The target is nicotinamide-nucleotide adenylyltransferase from Thermoprotei, possibly one domain of it: MVGVDDRCMMIARFQPLHYGHFNVIKYCYEKFKEVIIIVGMASQSHTPENPFTAGERIEMIRETIKWAKLPLDKLITVTLPTLEVSRAAVHYVKLYSPPFKYVVTLNPIIQRIFIEEGYHVIQPPIVERGNYRGTVIRKLIANGSDEWKKLVPPPVAEIIERIDGINRIRMLYKEKLPGYYVTV

The starting design is a 64-residue minibinder: MKREFTPDEAARILLRLLEEGILTAKELDDAEDKFGLDDPFDLADFAEGMNEYLYENYEEHLPK

A model of the two together, with the target as the first chain:
Amino acid sequence: MVGVDDRCMMIARFQPLHYGHFNVIKYCYEKFKEVIIIVGMASQSHTPENPFTAGERIEMIRETIKWAKLPLDKLITVTLPTLEVSRAAVHYVKLYSPPFKYVVTLNPIIQRIFIEEGYHVIQPPIVERGNYRGTVIRKLIANGSDEWKKLVPPPVAEIIERIDGINRIRMLYKEKLPGYYVTV
Amino acid sequence: MKREFTPDEAARILLRLLEEGILTAKELDDAEDKFGLDDPFDLADFAEGMNEYLYENYEEHLPK
């Protein structure tokens, strides 16, 4: 039985999962016996900022871990309907997540919140520089570029194509582009 | 002579603004595309985006 002393947590929106997330996942698997991955803002989908459902994002996580040949039996996936940046956020995490001792994150806001609540916070190493950001990926898709495929693990790209995610994002961004909005 | 906040300093300011009700969680989420705050992966880019966001929107609330 794995206790909380060997269990870490990372949290992100995964919109979509990208290599930046994957590098943190690999670090968690190297250092801990169990890894809790929390999908934040799980109630949000079909918006430009949050195009993918929580179910789609869970599938991205699972297929990436399988592709990487990492053991699935060490993974605990949790959804969190919101990710409010406040002390209340830790309370909601405790309601939805199994207990854990370590928080692994590069996000200084998340670090501060969890430090103040008594968790051991670990800043993982930055493995490589890149445009591994959800915003960059979503904008590349919206603009018709294929360059976004270099920023995500192959199973994530396959899922996005299979669910018609490219068209979904283009349509969502078209509603925000000049000339498609109702005038002020 | 604009002061540059470190990642931790900027995070503390944002959390204070949230606690005081000056900044909502939705406003921060909405800023992600504009100031690169989505899933910060490079601390330098995160700090730059946060500093830009703070000065552009909340300058009167920033410490000297």
């Amino acid at each position: 039985m794995v206790g909380v002393d060997d269990r870490c947590m990372m949290i992100a929106r995964f919109q979509p999962l990208h290599y930046g997330h994957f590098n943190v996942i690999k670090y968690c698997y190297e250092k801990f016996k169990e890894v809790i991955i929390i999908v934040g803002m799980a109630s949000q989908s079909h918006t430009p900022e949050n195009p993918f459902t929580a179910g789609e994002r869970i599938e991205m996580i699972r297929e990436t871990i399988k592709w990487a040949k990492l053991p699935l039996d060490k993974l605990i996936t949790v959804t969190l309907p919101t990710l409010e940046v406040s002390r209340a956020a830790v309370h909601y995490v405790k309601l939805y997540s199994p207990p854990f001792k370590y928080v692994v994150t590069l996000n200084p806001i998340i670090q501060r919140i969890f430090i103040e609540e008594g968790y051991h916070v670990i800043q993982p190493p930055i493995v490589e520089r890149g445009n591994y950001r959800g915003t960059v990926i979503r904008k590349l898709i919206a603009n018709g570029s294929d360059e976004w495929k270099k920023l995500v693990p192959p199973p994530v790209a396959e899922i996005i194509e299979r669910i018609d995610g490219i068209n979904r994002i283009r349509m969502l961004y078209k509603e925000k582009l000049p000339g498609y909005y109702v005038t002020v | 002579m604009k002061r540059e906040f470190t990642p931790d300093e900027a995070a503390r300011i944002l959390l204070r603004l949230l606690e005081e009700g000056i900044l909502t969680a939705k406003e921060l989420d909405d800023a992600e595309d504009k100031f690169g705050l989505d899933d910060p992966f490079d601390l330098a880019d995160f700090a730059e985006g946060m500093n830009e966001y703070l000065y552009e929107n909340y300058e009167e609330h920033l410490p000297k």

The target's site includes a helix carrying nonpolar P108, I109 and I113 alongside Q111 and R112. Loops contribute E84 to R87, L106, N107 and Q123, and the site extends to R13, H18, G20, H21 and R133 to T135. The binder meets it with three helices and the loop between the last two. All structures and binding changes here come from computation, with nothing measured. Each trial starts from the incumbent, the best design so far, and is compared with it.

## Trial 1: P7L + D38Q

What's the verdict on P7L + D38Q? Unfavourable, with much weaker predicted binding. The binder's P7 rests on target P108, and its loop residue D38 forms a salt bridge with target R13. Glutamine gives up that charge, but the variant cannot be placed reliably, so the cause stays uncertain.

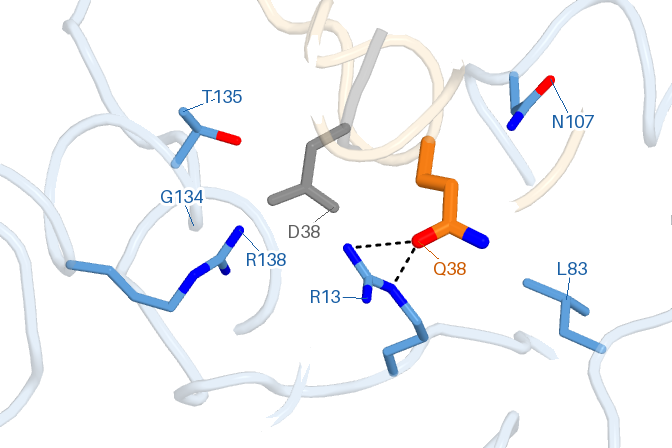
D38Q, with the old side chain gray, the new one orange, and target residues including R13 and T135 blue. Dashes in these pictures mark polar contacts in a single prediction; the description keeps to bonds found in a majority of the models.

## Trial 2: L18D + E32D

Is L18D + E32D worth making? Probably not; binding is predicted to fall. In helix 1, L18 lies against target V85, whereas aspartate only grazes S86 and R87. Binder L14 also loses target I109. Position 32 has no steady contact either way, so lost nonpolar packing is the likelier cause.

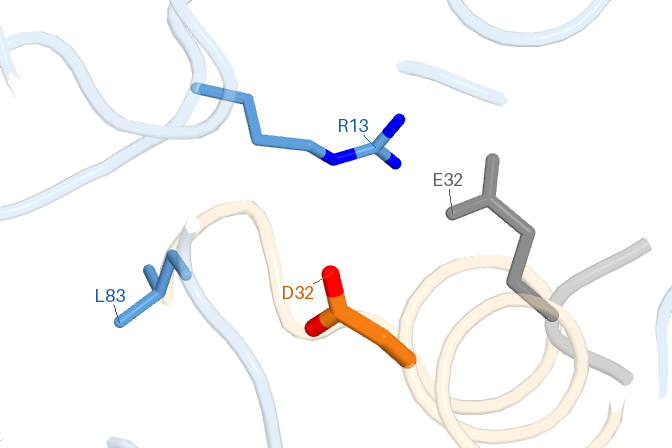
E32D with target R13 and L83, the old binder laid onto the new pose.

## Trial 3: R12L + L43Q

What does R12L + L43Q do to target engagement? Stronger engagement is predicted. In helix 1, leucine keeps the contact with target R112 while removing a nearby like charge. In helix 3, glutamine still touches target P108 and adds hydrogen bonds to Q111, Q123 and the L106 backbone. Less repulsion and a well-partnered amide may both help. Both mutations carry forward.

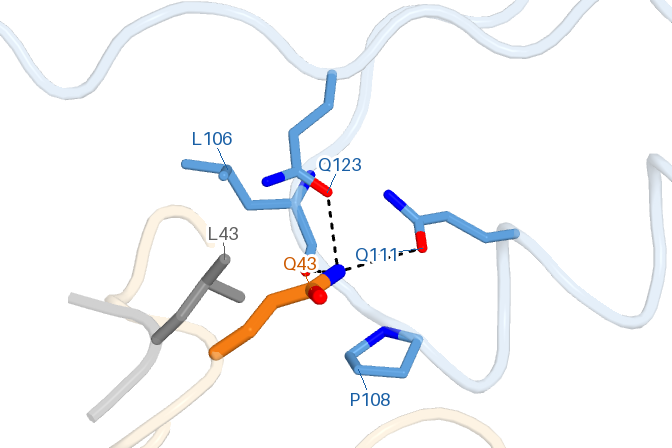
L43Q with target L106, P108, Q111 and Q123.

## Trial 4: P7A + D38S

Does P7A + D38S make a better, worse or equivalent binder? A far worse one, as modelled. Alanine keeps proline's contact with target P108. Serine, however, only brushes target R13, giving up aspartate's salt bridge and its hydrogen bonds to the target backbone at G134 and T135. The binder shifts, suggesting that D38 helps position it.

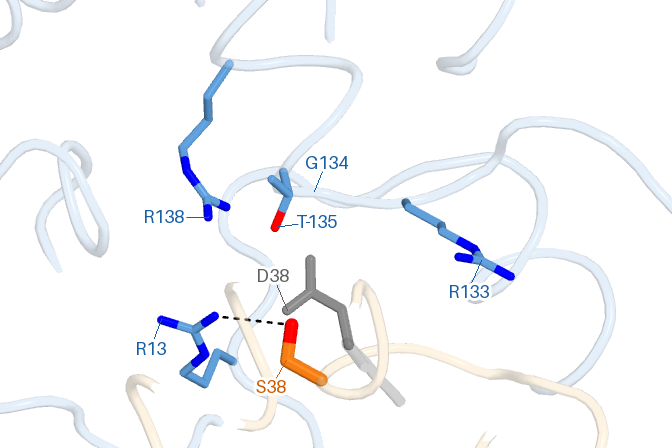
D38S with target R13, G134 and T135.

## Trial 5: E19R + D38Y

Does E19R + D38Y reduce affinity? Yes, predicted affinity drops sharply. In helix 1, E19 pairs with target R87, while arginine finds no lasting partner. Tyrosine at 38 leans on target R13 but cannot balance its charge. Losing two salt bridges plausibly explains the drop, though their shares are unknown.

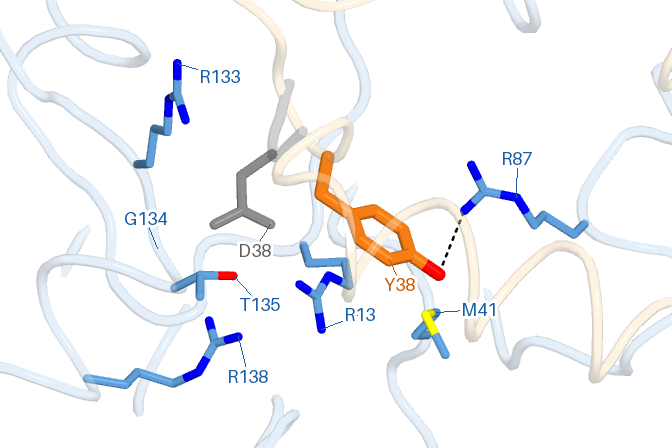
D38Y with target R13, R133, G134 and T135.

## Trial 6: A11W + L15Q

Is A11W + L15Q likely to harm binding? Yes, severe harm is predicted. Both positions face the target helix: binder A11 meets its P108 and I109, and binder L15 its I109, R112 and I113. No dependable pose emerges. Tryptophan may be too bulky for this patch, glutamine too polar, or both.

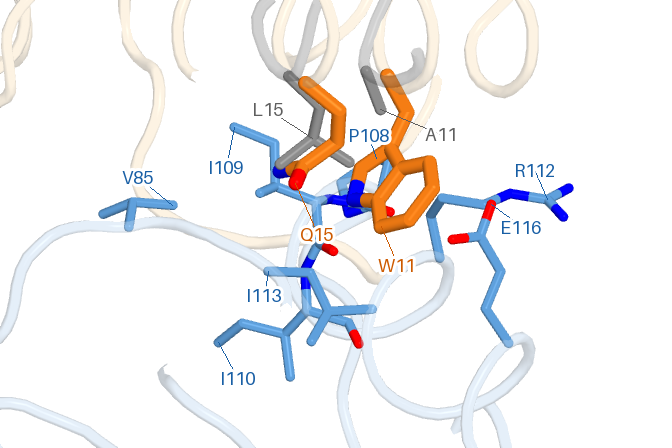
A11W + L15Q laid onto the earlier pose, with target P108, I109, R112 and I113.

## Trial 7: P40V + Q43R

How does P40V + Q43R fare? Unfavourably, with weaker computed binding. The binder's loop proline touches target G20, H21 and V24, while valine merely skims L106. Arginine at 43 keeps hydrogen bonds to target Q111 and Q123 but loses P108 and the L106 backbone. Binder D8 also loses its salt bridge to target R112. Either mutation could be responsible.

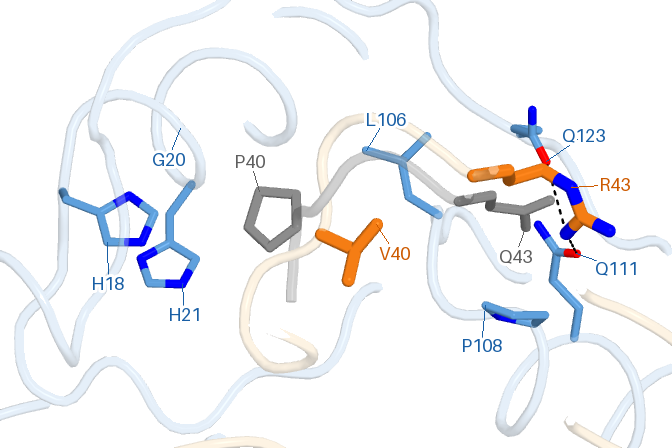
P40V + Q43R with target G20, H21, L106, Q111 and Q123.

## Trial 8: L18I + E32M

Would L18I + E32M be worth it? Probably, yes; a gain in binding is predicted. Isoleucine meets target V85 as leucine does, and methionine in helix 2 stays at the fringe of target N107 and I109. An uncharged side chain may suit that fringe, but the unchanged contacts do not explain the gain. This variant becomes the incumbent.

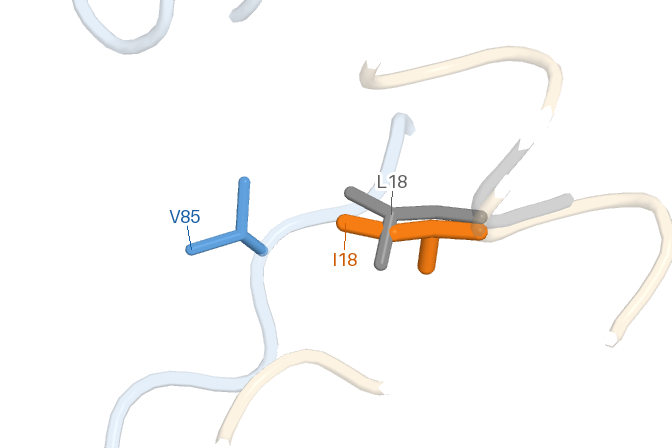
L18I with target V85.

## Trial 9: A11K + E19H

What follows for engagement from A11K + E19H? It is expected to weaken greatly. Lysine puts a long, charged chain where alanine sits against target P108 and I109, and histidine removes the negative charge facing target R87. Both are plausible costs, but there is no trustworthy pose to inspect.

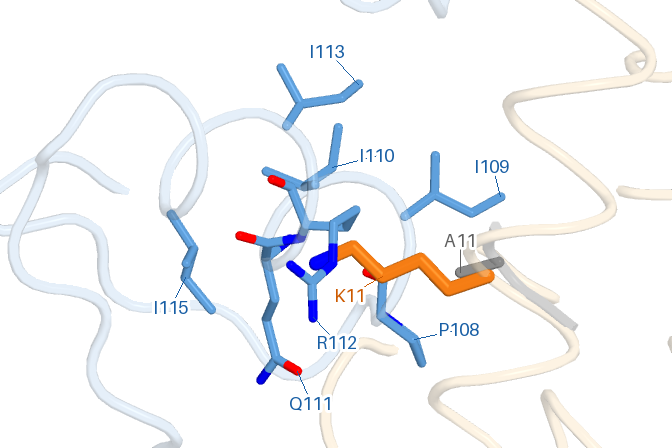
A11K laid onto the earlier pose, with target P108, I109 and R112.

## Trial 10: L15E + I18S

Is the binder better, worse or equivalent with L15E + I18S? Far worse, by prediction. Binder L15 covers target S86, I109, R112 and I113, and binder I18 meets target V85. The variant has no convincing placement. Charged and polar replacements probably spoil this largely nonpolar face, even with target R112 nearby to attract glutamate.

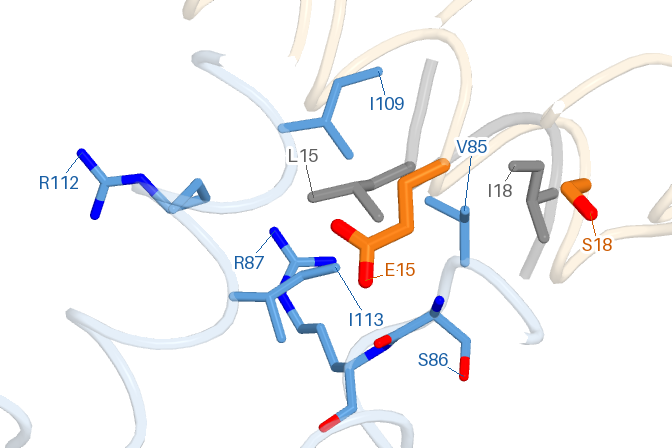
L15E + I18S laid onto the earlier pose, with target V85, I109, R112 and I113.

## Trial 11: P7M + G36E

Does P7M + G36E lower affinity? Yes, computed affinity falls steeply. Methionine retains target P108, and glutamate in the loop packs against target R133 and T135, which glycine hardly reaches. Meanwhile binder Q43 loses target P108 and Q111. That disturbance may outweigh the added packing, as may losing the distinctive backbone preferences of proline and glycine.

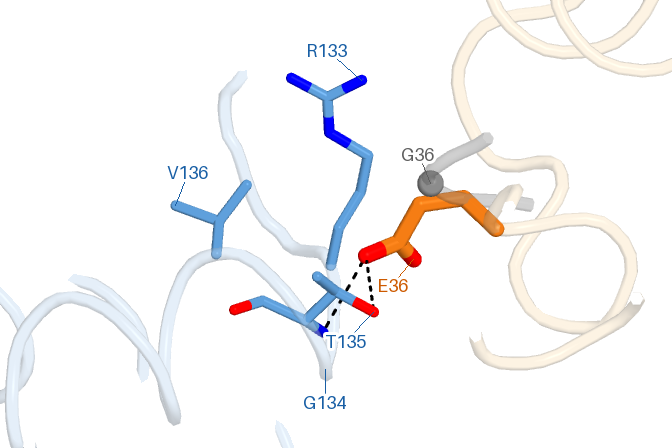
G36E with target R133, G134, T135 and V136.

## Trial 12: P40I + D42A

Is P40I + D42A likely to hurt binding? No, it is predicted to help. Isoleucine keeps target G20 and H21 and trades V24 for H18. Alanine gives up a salt bridge with target R129 and most contact with I126. Neighbouring binder D39 gains packing against target A12 and R13 and a hydrogen bond to the R13 backbone, although its own backbone bond to H21 goes. The loop perhaps seats better overall. Both mutations join the incumbent.

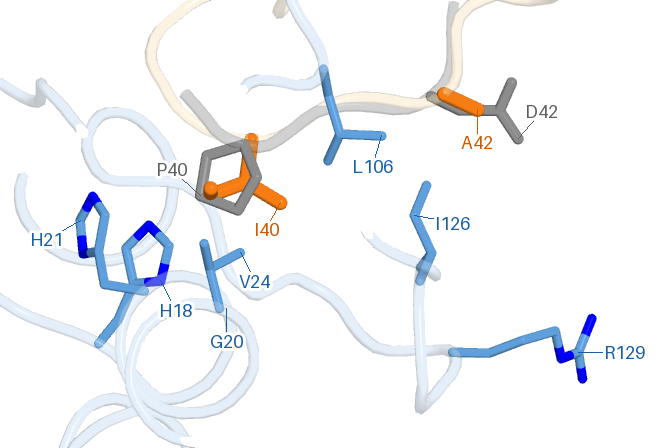
P40I + D42A with target H18, G20, H21, I126 and R129.

## Trial 13: E19G + Q43K

What's the verdict on E19G + Q43K? Strongly unfavourable for predicted binding. Glycine abandons the salt bridge to target R87 and may loosen helix 1. Lysine scarcely reaches target Q111 and Q123, losing glutamine's hydrogen bonds. The pose shifts and binder P7 leaves target P108, consistent with losing one or both anchors.

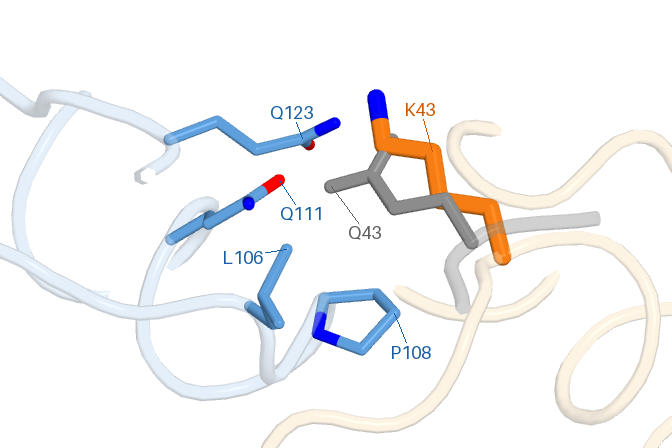
Q43K with target L106, P108, Q111 and Q123.

## Trial 14: G36E + D39E

Is G36E + D39E worth adopting? Probably not; weaker binding is expected. Glutamate at 36 reaches target T135. The longer acid at 39 gains a salt bridge with target R13 but loses the hydrogen bond to the F14 backbone. Aspartate may fit more precisely, although G36E, shared with trial 11, could equally be the cost.

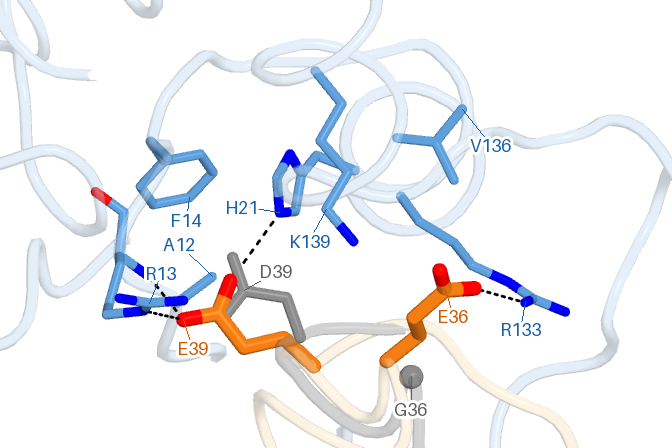
G36E + D39E with target A12, R13, F14, H21 and R133.

## Trial 15: E19D + I40K

How does engagement respond to E19D + I40K? It is predicted to be far weaker. The shorter acid keeps the salt bridge to target R87 but no longer packs against it. Lysine at 40 touches target G20 and L106, leaving H18 and H21, and binder Q43 loses packing against target Q123. Poorer fit at either mutated position could contribute.

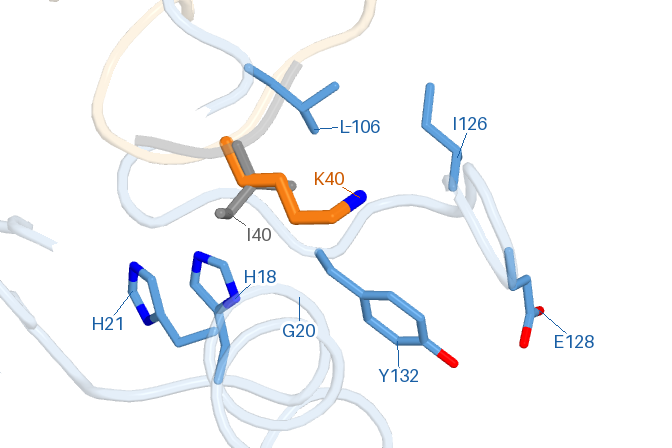
I40K with target H18, G20, H21 and L106.

## Trial 16: L28S + F46V

Does L28S + F46V leave the binder better, worse or equivalent? Much worse, as computed, with no reliable pose. In helix 3, F46 lies on target P108 and I109, a span that valine may be too small to cover. In helix 2, L28 only grazes target I109, so any cost of serine might arise within the binder's fold.

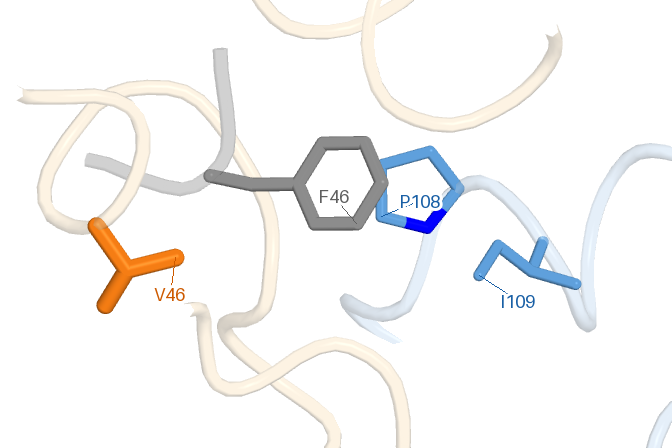
F46V laid onto the earlier pose, with target P108 and I109.

## Trial 17: A25S + F46A

Does A25S + F46A cost affinity? Yes, a large loss is predicted. Serine in helix 2 keeps target E84 and adds a hydrogen bond to the V85 backbone. Alanine at 46 keeps target P108 but loses I109, and binder D39 lets go of target R13. Taken with trial 16, this suggests the aromatic ring matters, though neither trial isolates it.

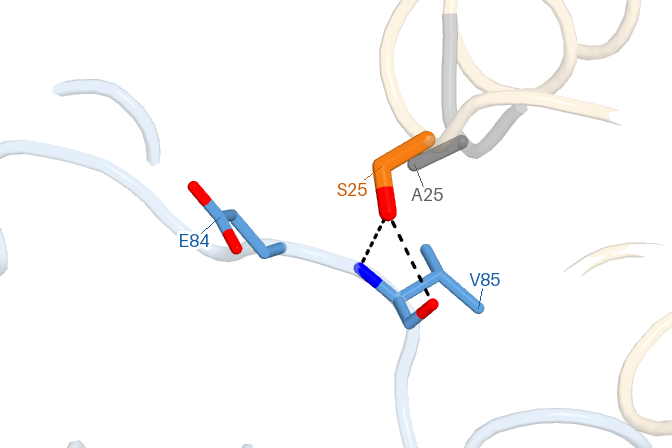
A25S with target E84 and V85.

## Trial 18: F41S + Q43G

Is F41S + Q43G likely to damage binding? Yes, the modelled damage is large. Serine loses the loop phenylalanine's packing against target N107 and P108. Glycine loses the hydrogen bonds to target L106, Q111 and Q123, while binder D39 loses those to target F14 and H21. Removing so much side chain probably loosens this whole region.

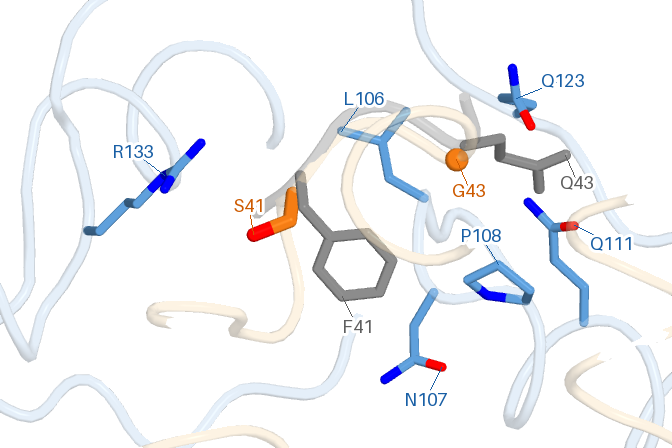
F41S + Q43G with target L106, N107, P108, Q111 and Q123.

## What the target wants

The best design carries R12L + L18I + E32M + P40I + D42A + L43Q and is predicted to bind far better than the start: MKREFTPDEAALILLRLIEEGILTAKELDDAMDKFGLDDIFAQADFAEGMNEYLYENYEEHLPK

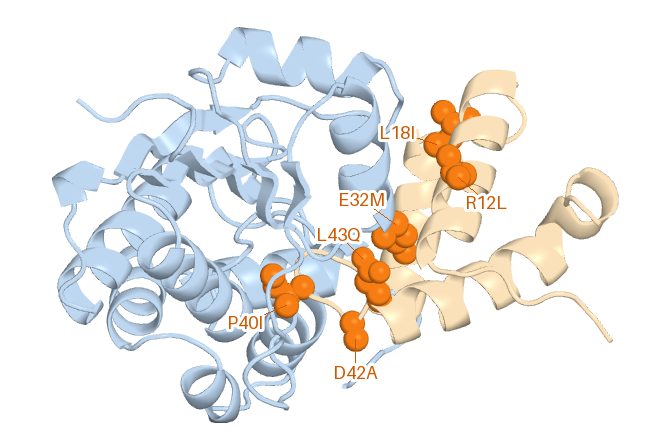
The final complex, with the target pale blue, the binder pale orange, and side chains that differ from the start as orange spheres.

Because mutations come in pairs, preferences at single positions are inferences. Around target P108 and I109, the predictions favour a nonpolar binder face: proline at 7, small alanine at 11, leucine at 15, and aromatic rings at 41 and 46. They also favour an aliphatic residue at 18. Target R112 suits an acid at binder position 8 and leucine at 12, while target R87 suits glutamate at 19.

In the binder's loop, they favour glycine at 36, aspartate at 39 to bond with the target backbone, and isoleucine at 40 against target H18, G20 and H21. Aspartate at 38 seems worth keeping, although its early salt bridge is not among the final contacts. At binder position 43, only glutamine among the residues tried bonds to target L106, Q111 and Q123 together.

The predictions argue against bulk at binder position 11, polar residues at 15 and 18, shrinking either phenylalanine, and positive charge at 12, 19, 40 or 43. An added hydrogen bond or salt bridge does not ensure a predicted gain when other contacts are lost.